The target is a blue (type 1) copper domain-containing protein from Pseudomonadota, possibly just one domain of it.

Target sequence: MVKEQKDWGIAGDAKAVRRTITLRMTDDMRFAPNHIEVREGDTVRLRAENRGKVLHEIVIGTKAELDAHAEMMKKHPGMEHDEPYMAHVAAGKTGDIVWHFNRAGSFDFACLIAGHYQAGMTGTITVLPRTK

The site spans Asp27 to Arg30, Lys53 to Leu55, Met73 to Lys75, Pro77, Gly78, Ile113 to His116, Gln118 and Ala119. A helical minibinder of 69 residues meets it with its third and fourth helices.

Starting binder: MTEDERIIEELFRRIKAMSPEEVDRLAARYLPEPEYAEQVRAAWESGDDERFMRQVTFFYFYVLAMANQ

Structure prediction before any mutation:
Amino acid sequence: MVKEQKDWGIAGDAKAVRRTITLRMTDDMRFAPNHIEVREGDTVRLRAENRGKVLHEIVIGTKAELDAHAEMMKKHPGMEHDEPYMAHVAAGKTGDIVWHFNRAGSFDFACLIAGHYQAGMTGTITVLPRTK
Amino acid sequence: MTEDERIIEELFRRIKAMSPEEVDRLAARYLPEPEYAEQVRAAWESGDDERFMRQVTFFYFYVLAMANQ
């Protein structure tokens, strides 16, 4: 399988996961926590728990990529996408993203469902540089 | 302030002033998924203005997105 390097990292291997971070999603259009910190080189399982009654999602990216995607979703709200940096999570379920954060920087995550993103269903990721 | 933000603030004021029956009719008209209607009603009832503003913002953009279908 060919993995695509993104500005915010690359798809991770489940066997390399050393840390799981749980992010709770609620129908008041929030993630909790809405900020996470990882280190460059970490492979992390982001476990999104949908504690609401409506569909939510988590998509990792840069602010610019997420803004652009959100504009597409306003025009094409039924558009389906399936990438290793995202998960659609039905009410009461969990979904995982296994991600290798191999680029230091500041990145974002969000629910891009039309209305959810604009209501502020977002969060931030700090990827700390690994010192050498 | 953007035009969307002005409209959302006006919607917030108007819906906040509605009766429960009016809120239910509005939600039923524009939110075919009953779970969305339930969340908007719950936020309206809660008295939590920040929570309700989020639901009004969701409502506005959801309705616009569905009009593009």

All structures here, and every gain, loss or tie in binding, are computed rather than measured. Each trial mutates the best binder so far, called the parent.

Trial 1. Binder Gln55, in helix 4, hydrogen-bonds to the backbone of target Asp27. What happens to binding in the Q55L variant?

Prediction: It likely goes up, and Q55L is kept. Leucine gives up the hydrogen bond and rests against target Asp28. A nonpolar side chain may be cheaper to bury here than an amide.

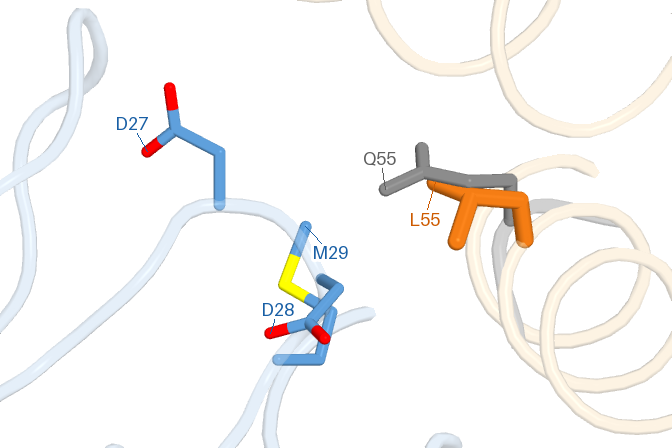
Q55L beside target Asp27, Asp28 and Met29, with the old side chain gray, the new one orange and target residues blue. Only one of the repeated predictions is pictured each time, with dashes for its possible hydrogen bonds; only those that persist from model to model count as bonds in the text.

Trial 2. Binder Phe58, in helix 4, lies against target Met29, Gly115 and His116. Suppose F58M were introduced. What would happen to binding?

Prediction: Probably little change, so the parent stays. Methionine reaches Met29 and Gly115 but not His116. A sizeable hydrophobic side chain seems sufficient, with or without a ring.

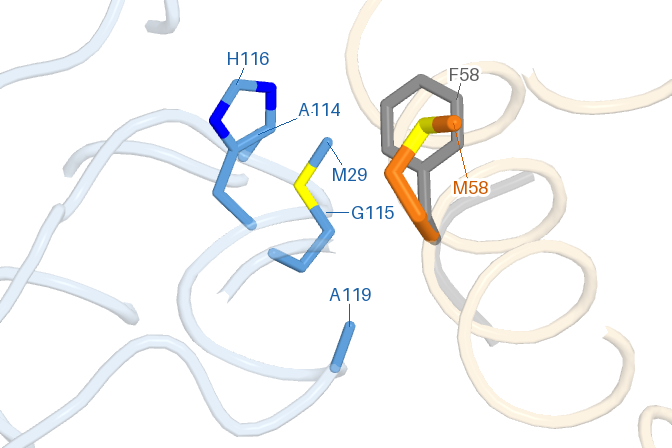
F58M beside target Met29, Gly115 and His116.

Trial 3. In helix 4, binder Thr57 touches target Gln118 and Ala119, while Phe61 touches target Lys74 and Gln118. Are T57H and F61A together a help, a hindrance, or neither?

Prediction: A major hindrance, and both are discarded. No reliable bound arrangement emerges. Histidine may crowd its neighbours and alanine may leave a gap, but their effects cannot be separated.

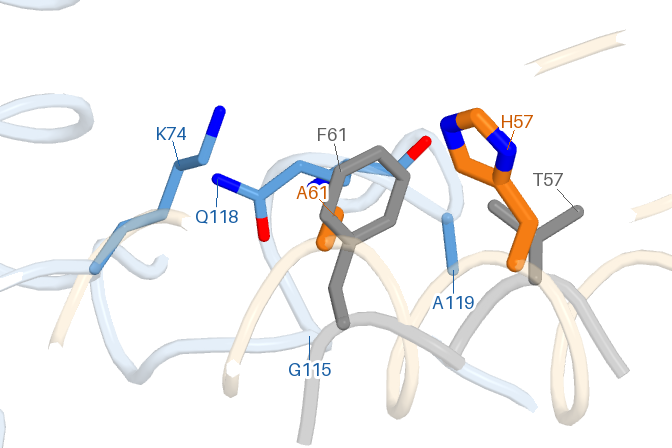
T57H and F61A overlaid on the parent's pose, near target Lys74, Gln118 and Ala119.

Trial 4. Binder Tyr36, in helix 3, contacts target Val54 and His116 and hydrogen-bonds to the latter. Binder Ala65, in helix 4, sits against target Lys74 and Pro77. Does Y36I with A65L compromise recognition?

Prediction: Yes, severely, and neither is kept. The binder's placement becomes uncertain. Isoleucine cannot make tyrosine's hydrogen bond and leucine needs more room than alanine, so either could be responsible.

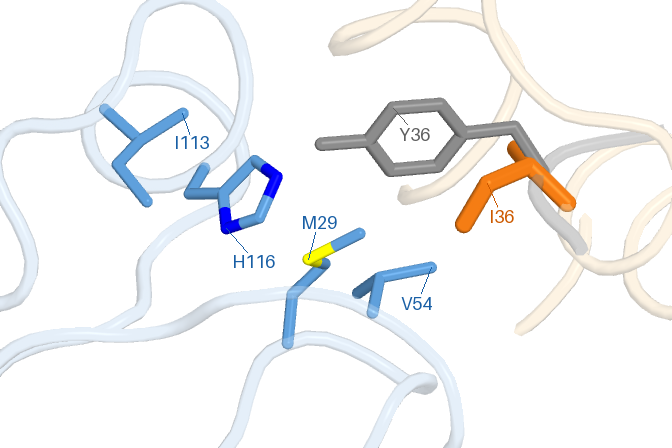
Y36I overlaid on the parent's pose, near target Val54 and His116.

Trial 5. Binder Ala65 nestles against target Lys74 and Pro77. What happens to binding with A65L alone?

Prediction: It likely drops sharply, and the parent stands. Again there is no dependable docking position. A65L is thus damaging by itself, probably because the helix runs too close to the target for a larger side chain.

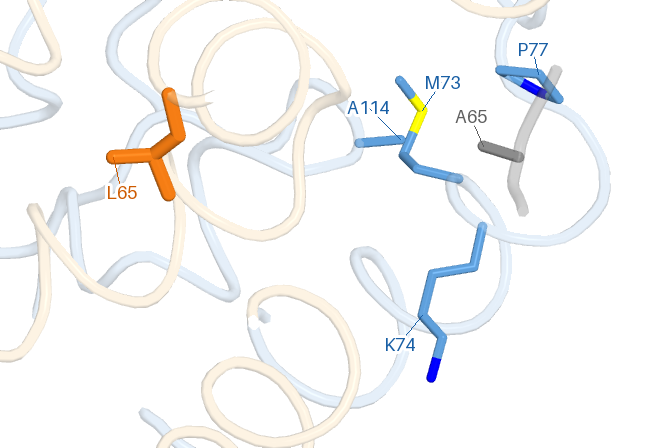
A65L overlaid on the parent's pose, near target Lys74 and Pro77.

Trial 6. Binder Gln39, in helix 3, leans on target Asp27. Suppose Q39A were introduced. How would binding respond?

Prediction: It would likely improve, and Q39A joins Q55L in the parent. Alanine only grazes Asp27, but binder Glu38 now contacts target Lys53, and binder Arg51 forms a salt bridge with target Asp28. Trimming the side chain may let these charged partners approach each other.

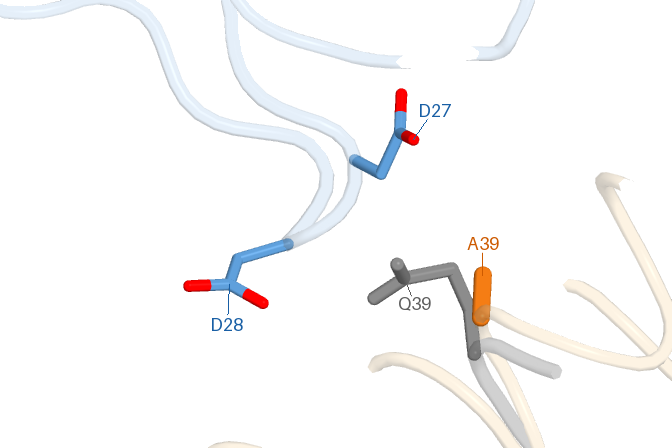
Q39A beside target Asp27 and Asp28.

Trial 7. Binder Phe61 rests on target Lys74 and Gln118. What is the verdict on F61S: a help, a hindrance, or neither?

Prediction: A serious hindrance, so phenylalanine stays. The variant has no trustworthy bound pose. The ring probably covers the hydrocarbon parts of those two long side chains, which a small residue such as serine or alanine cannot do.

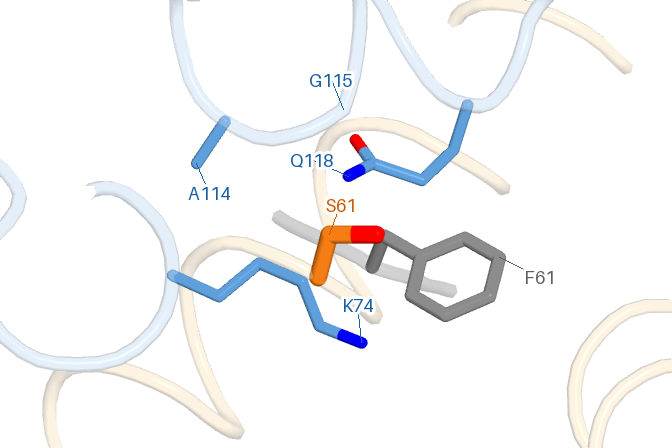
F61S beside target Lys74 and Gln118.

Trial 8. Binder Tyr36 touches target Val54 and hydrogen-bonds to target His116. Does Y36T compromise recognition?

Prediction: Yes, recognition weakens, and tyrosine is retained. Threonine just brushes Val54 and misses His116, while binder Glu35 also loses a contact with Val54. Threonine has a hydroxyl too, but apparently lacks the reach and packing surface of tyrosine.

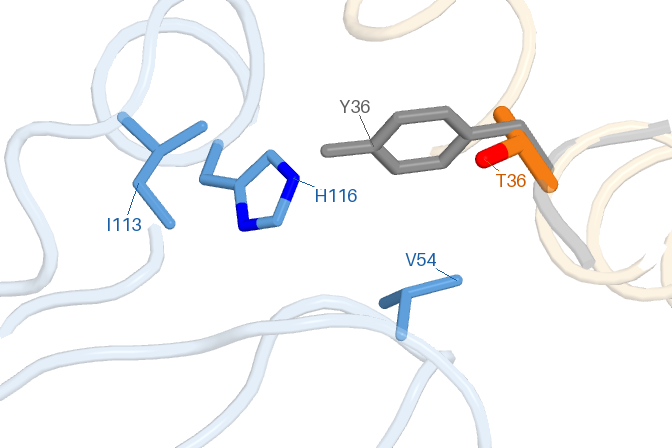
Y36T beside target Val54, Ile113 and His116.

Trial 9. In the current parent, binder Ala65 touches target Pro77. What happens to binding in the A65V variant?

Prediction: It likely falls a long way, and the mutation is dropped. The model cannot place the binder with confidence. Even valine seems too bulky, and its branching next to the backbone also suits a helix poorly.

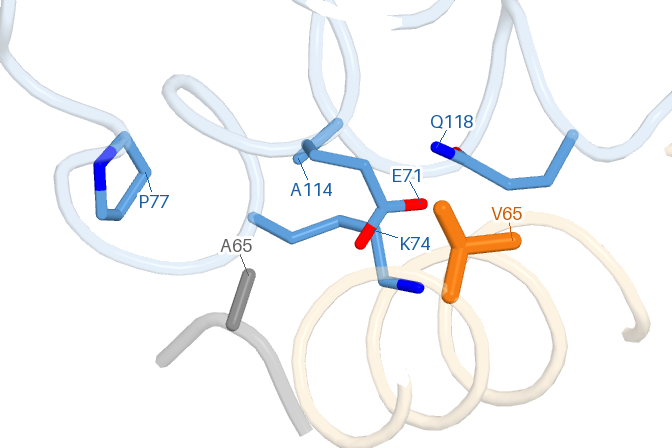
A65V overlaid on the parent's pose, near target Lys74, Pro77 and Ala114.

Trial 10. Binder Phe58 covers target Met29, Gly115 and His116. If F58G were introduced, what would happen to binding?

Prediction: It would probably weaken greatly, so the parent is unchanged. No convincing complex is found. Glycine presumably leaves a hole where phenylalanine or methionine would pack, and may loosen the helix as well.

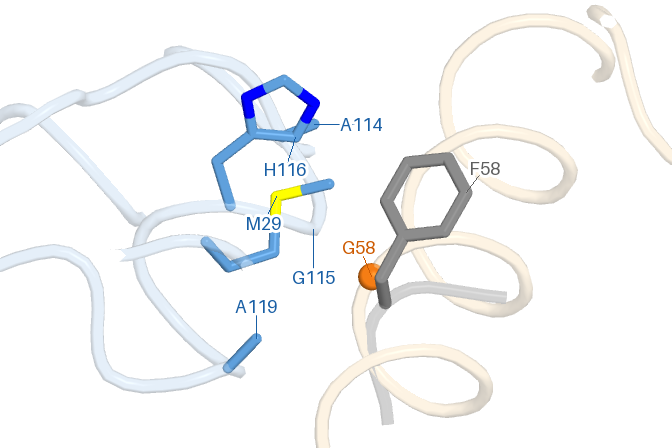
F58G beside target Met29, Gly115 and His116.

Trial 11. Binder Leu26, in helix 2, has no lasting contact with the target, whereas Phe58 meets target Met29, Gly115 and His116. Is L26F with F58M a help, a hindrance, or neither?

Prediction: A help, and both are carried forward. Phe26 also makes no consistent target contact, Met58 touches Met29 and Gly115, and binder Glu35 loses touch with target Val54. These contacts do not explain the gain. F58M alone is neutral in an earlier parent, so packing within the binder may matter, but L26F is not tested alone.

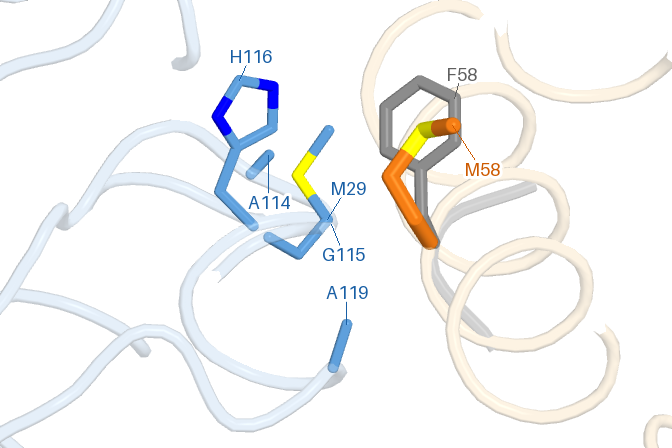
F58M beside target Met29, Gly115 and His116.

Trial 12. Binder Met66, late in helix 4, touches target Pro77. Does M66R compromise recognition?

Prediction: No, recognition is about the same, and the parent keeps methionine. Arginine finds no regular partner on the target, suggesting that this peripheral contact contributes little.

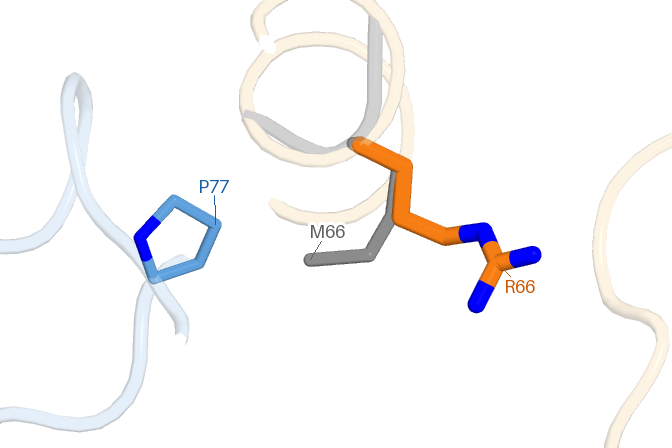
M66R beside target Pro77.

Trial 13. Binder Ala65 lies against target Lys74 and Pro77 in this parent. What happens to binding when A65L is made here?

Prediction: It likely goes down steeply, and alanine remains. Leucine contacts target Lys74 and Ala114, but binder Thr57 parts from target Gln118, Phe61 from Lys74, and Met66 from Pro77. The extra bulk appears to pry helix 4 away from the surface.

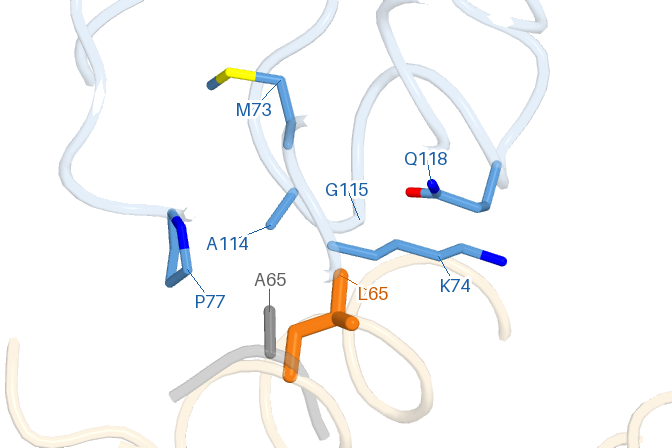
A65L beside target Lys74, Pro77, Ala114 and Gln118.

Trial 14. Binder Met58 sits on target Met29 and Gly115. Suppose M58E were introduced. What would binding do?

Prediction: It would probably be far weaker, and the mutation is set aside. The bound geometry becomes unreliable. Glutamate is close to methionine in size, so the likely cost is burying a charge against a nonpolar patch.

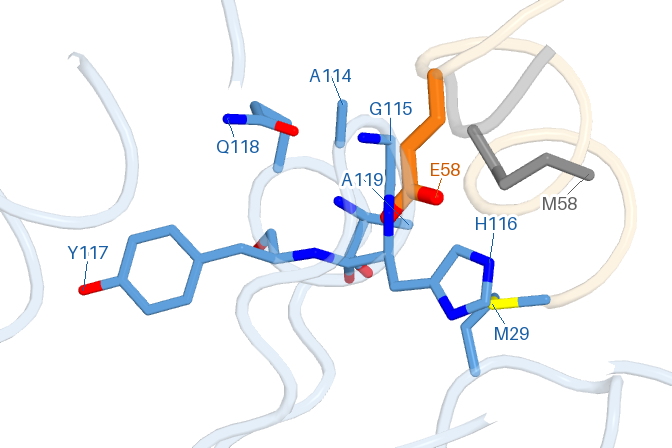
M58E overlaid on the parent's pose, near target Met29, Gly115 and His116.

Trial 15. Binder Pro20, in helix 2, makes no sustained target contact, and Met58 touches target Met29 and Gly115. Are P20A and M58F together a help, a hindrance, or neither?

Prediction: Neither, really, so the parent holds. Ala20 gains no steady partner, while Phe58 restores the contact with target His116. This fits phenylalanine and methionine being roughly interchangeable, though P20A could mask a difference.

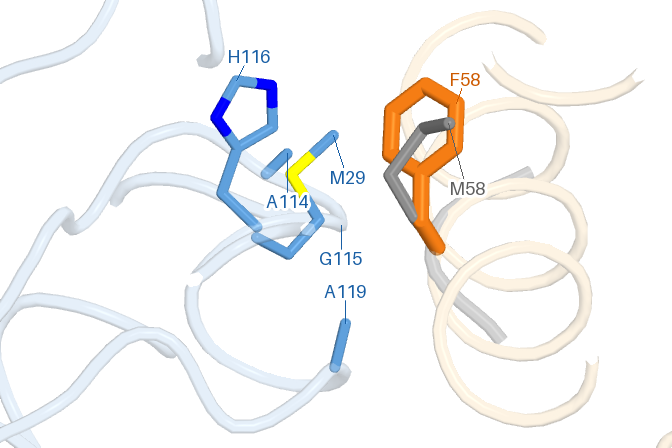
M58F beside target Met29, Gly115 and His116.

Trial 16. Binder Arg51, in helix 4, packs against target Asp28 and forms a salt bridge with it. Does R51E compromise recognition?

Prediction: Yes, badly, and arginine is kept. No well-defined complex results. Reversing the charge probably turns attraction to Asp28 into repulsion.

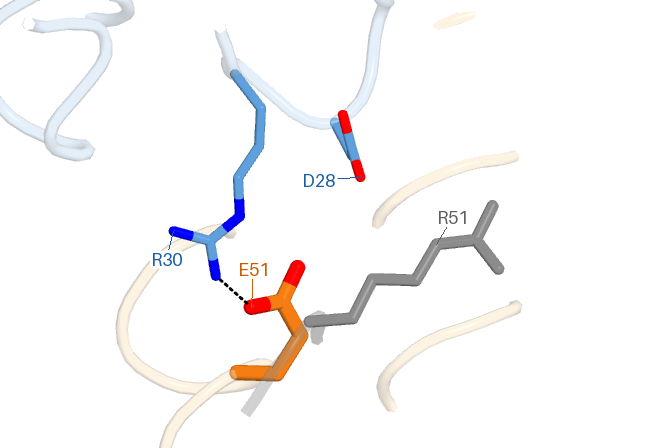
R51E beside target Asp28 and Arg30.

The best design overall comes from trial 11 and carries L26F, Q39A, Q55L and F58M. It is predicted to bind far better than the starting binder, with a confidently modelled interface.

Final binder: MTEDERIIEELFRRIKAMSPEEVDRFAARYLPEPEYAEAVRAAWESGDDERFMRLVTMFYFYVLAMANQ

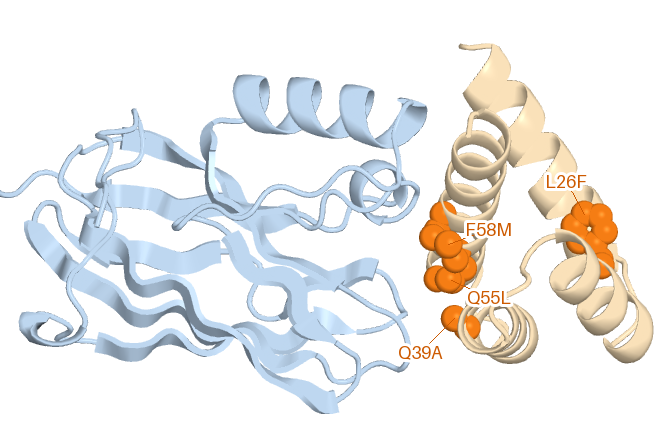
The final complex, with the target pale blue, the binder pale orange and side chains that differ from the start shown as orange spheres.

The predictions favor a binder whose fourth helix lies snugly along this target. Binder position 58 needs a sizeable hydrophobic residue, methionine or phenylalanine, over target Met29 and Gly115. Position 61 suits phenylalanine against target Lys74 and Gln118, and position 65 should stay as small as alanine beside target Pro77. From helix 3, Tyr36 supplies packing on target Val54 and a hydrogen bond to target His116.

Around target Asp27 and Asp28, the predictions favor alanine at binder position 39, leucine at 55 and a positive charge at 51. Binder Glu38 makes a second salt bridge, with target Lys53, although it is never varied, and position 66 appears tolerant. The changes to avoid are added bulk at 65, glycine or a negative charge at 58, a small side chain at 36 or 61, and an acid at 51.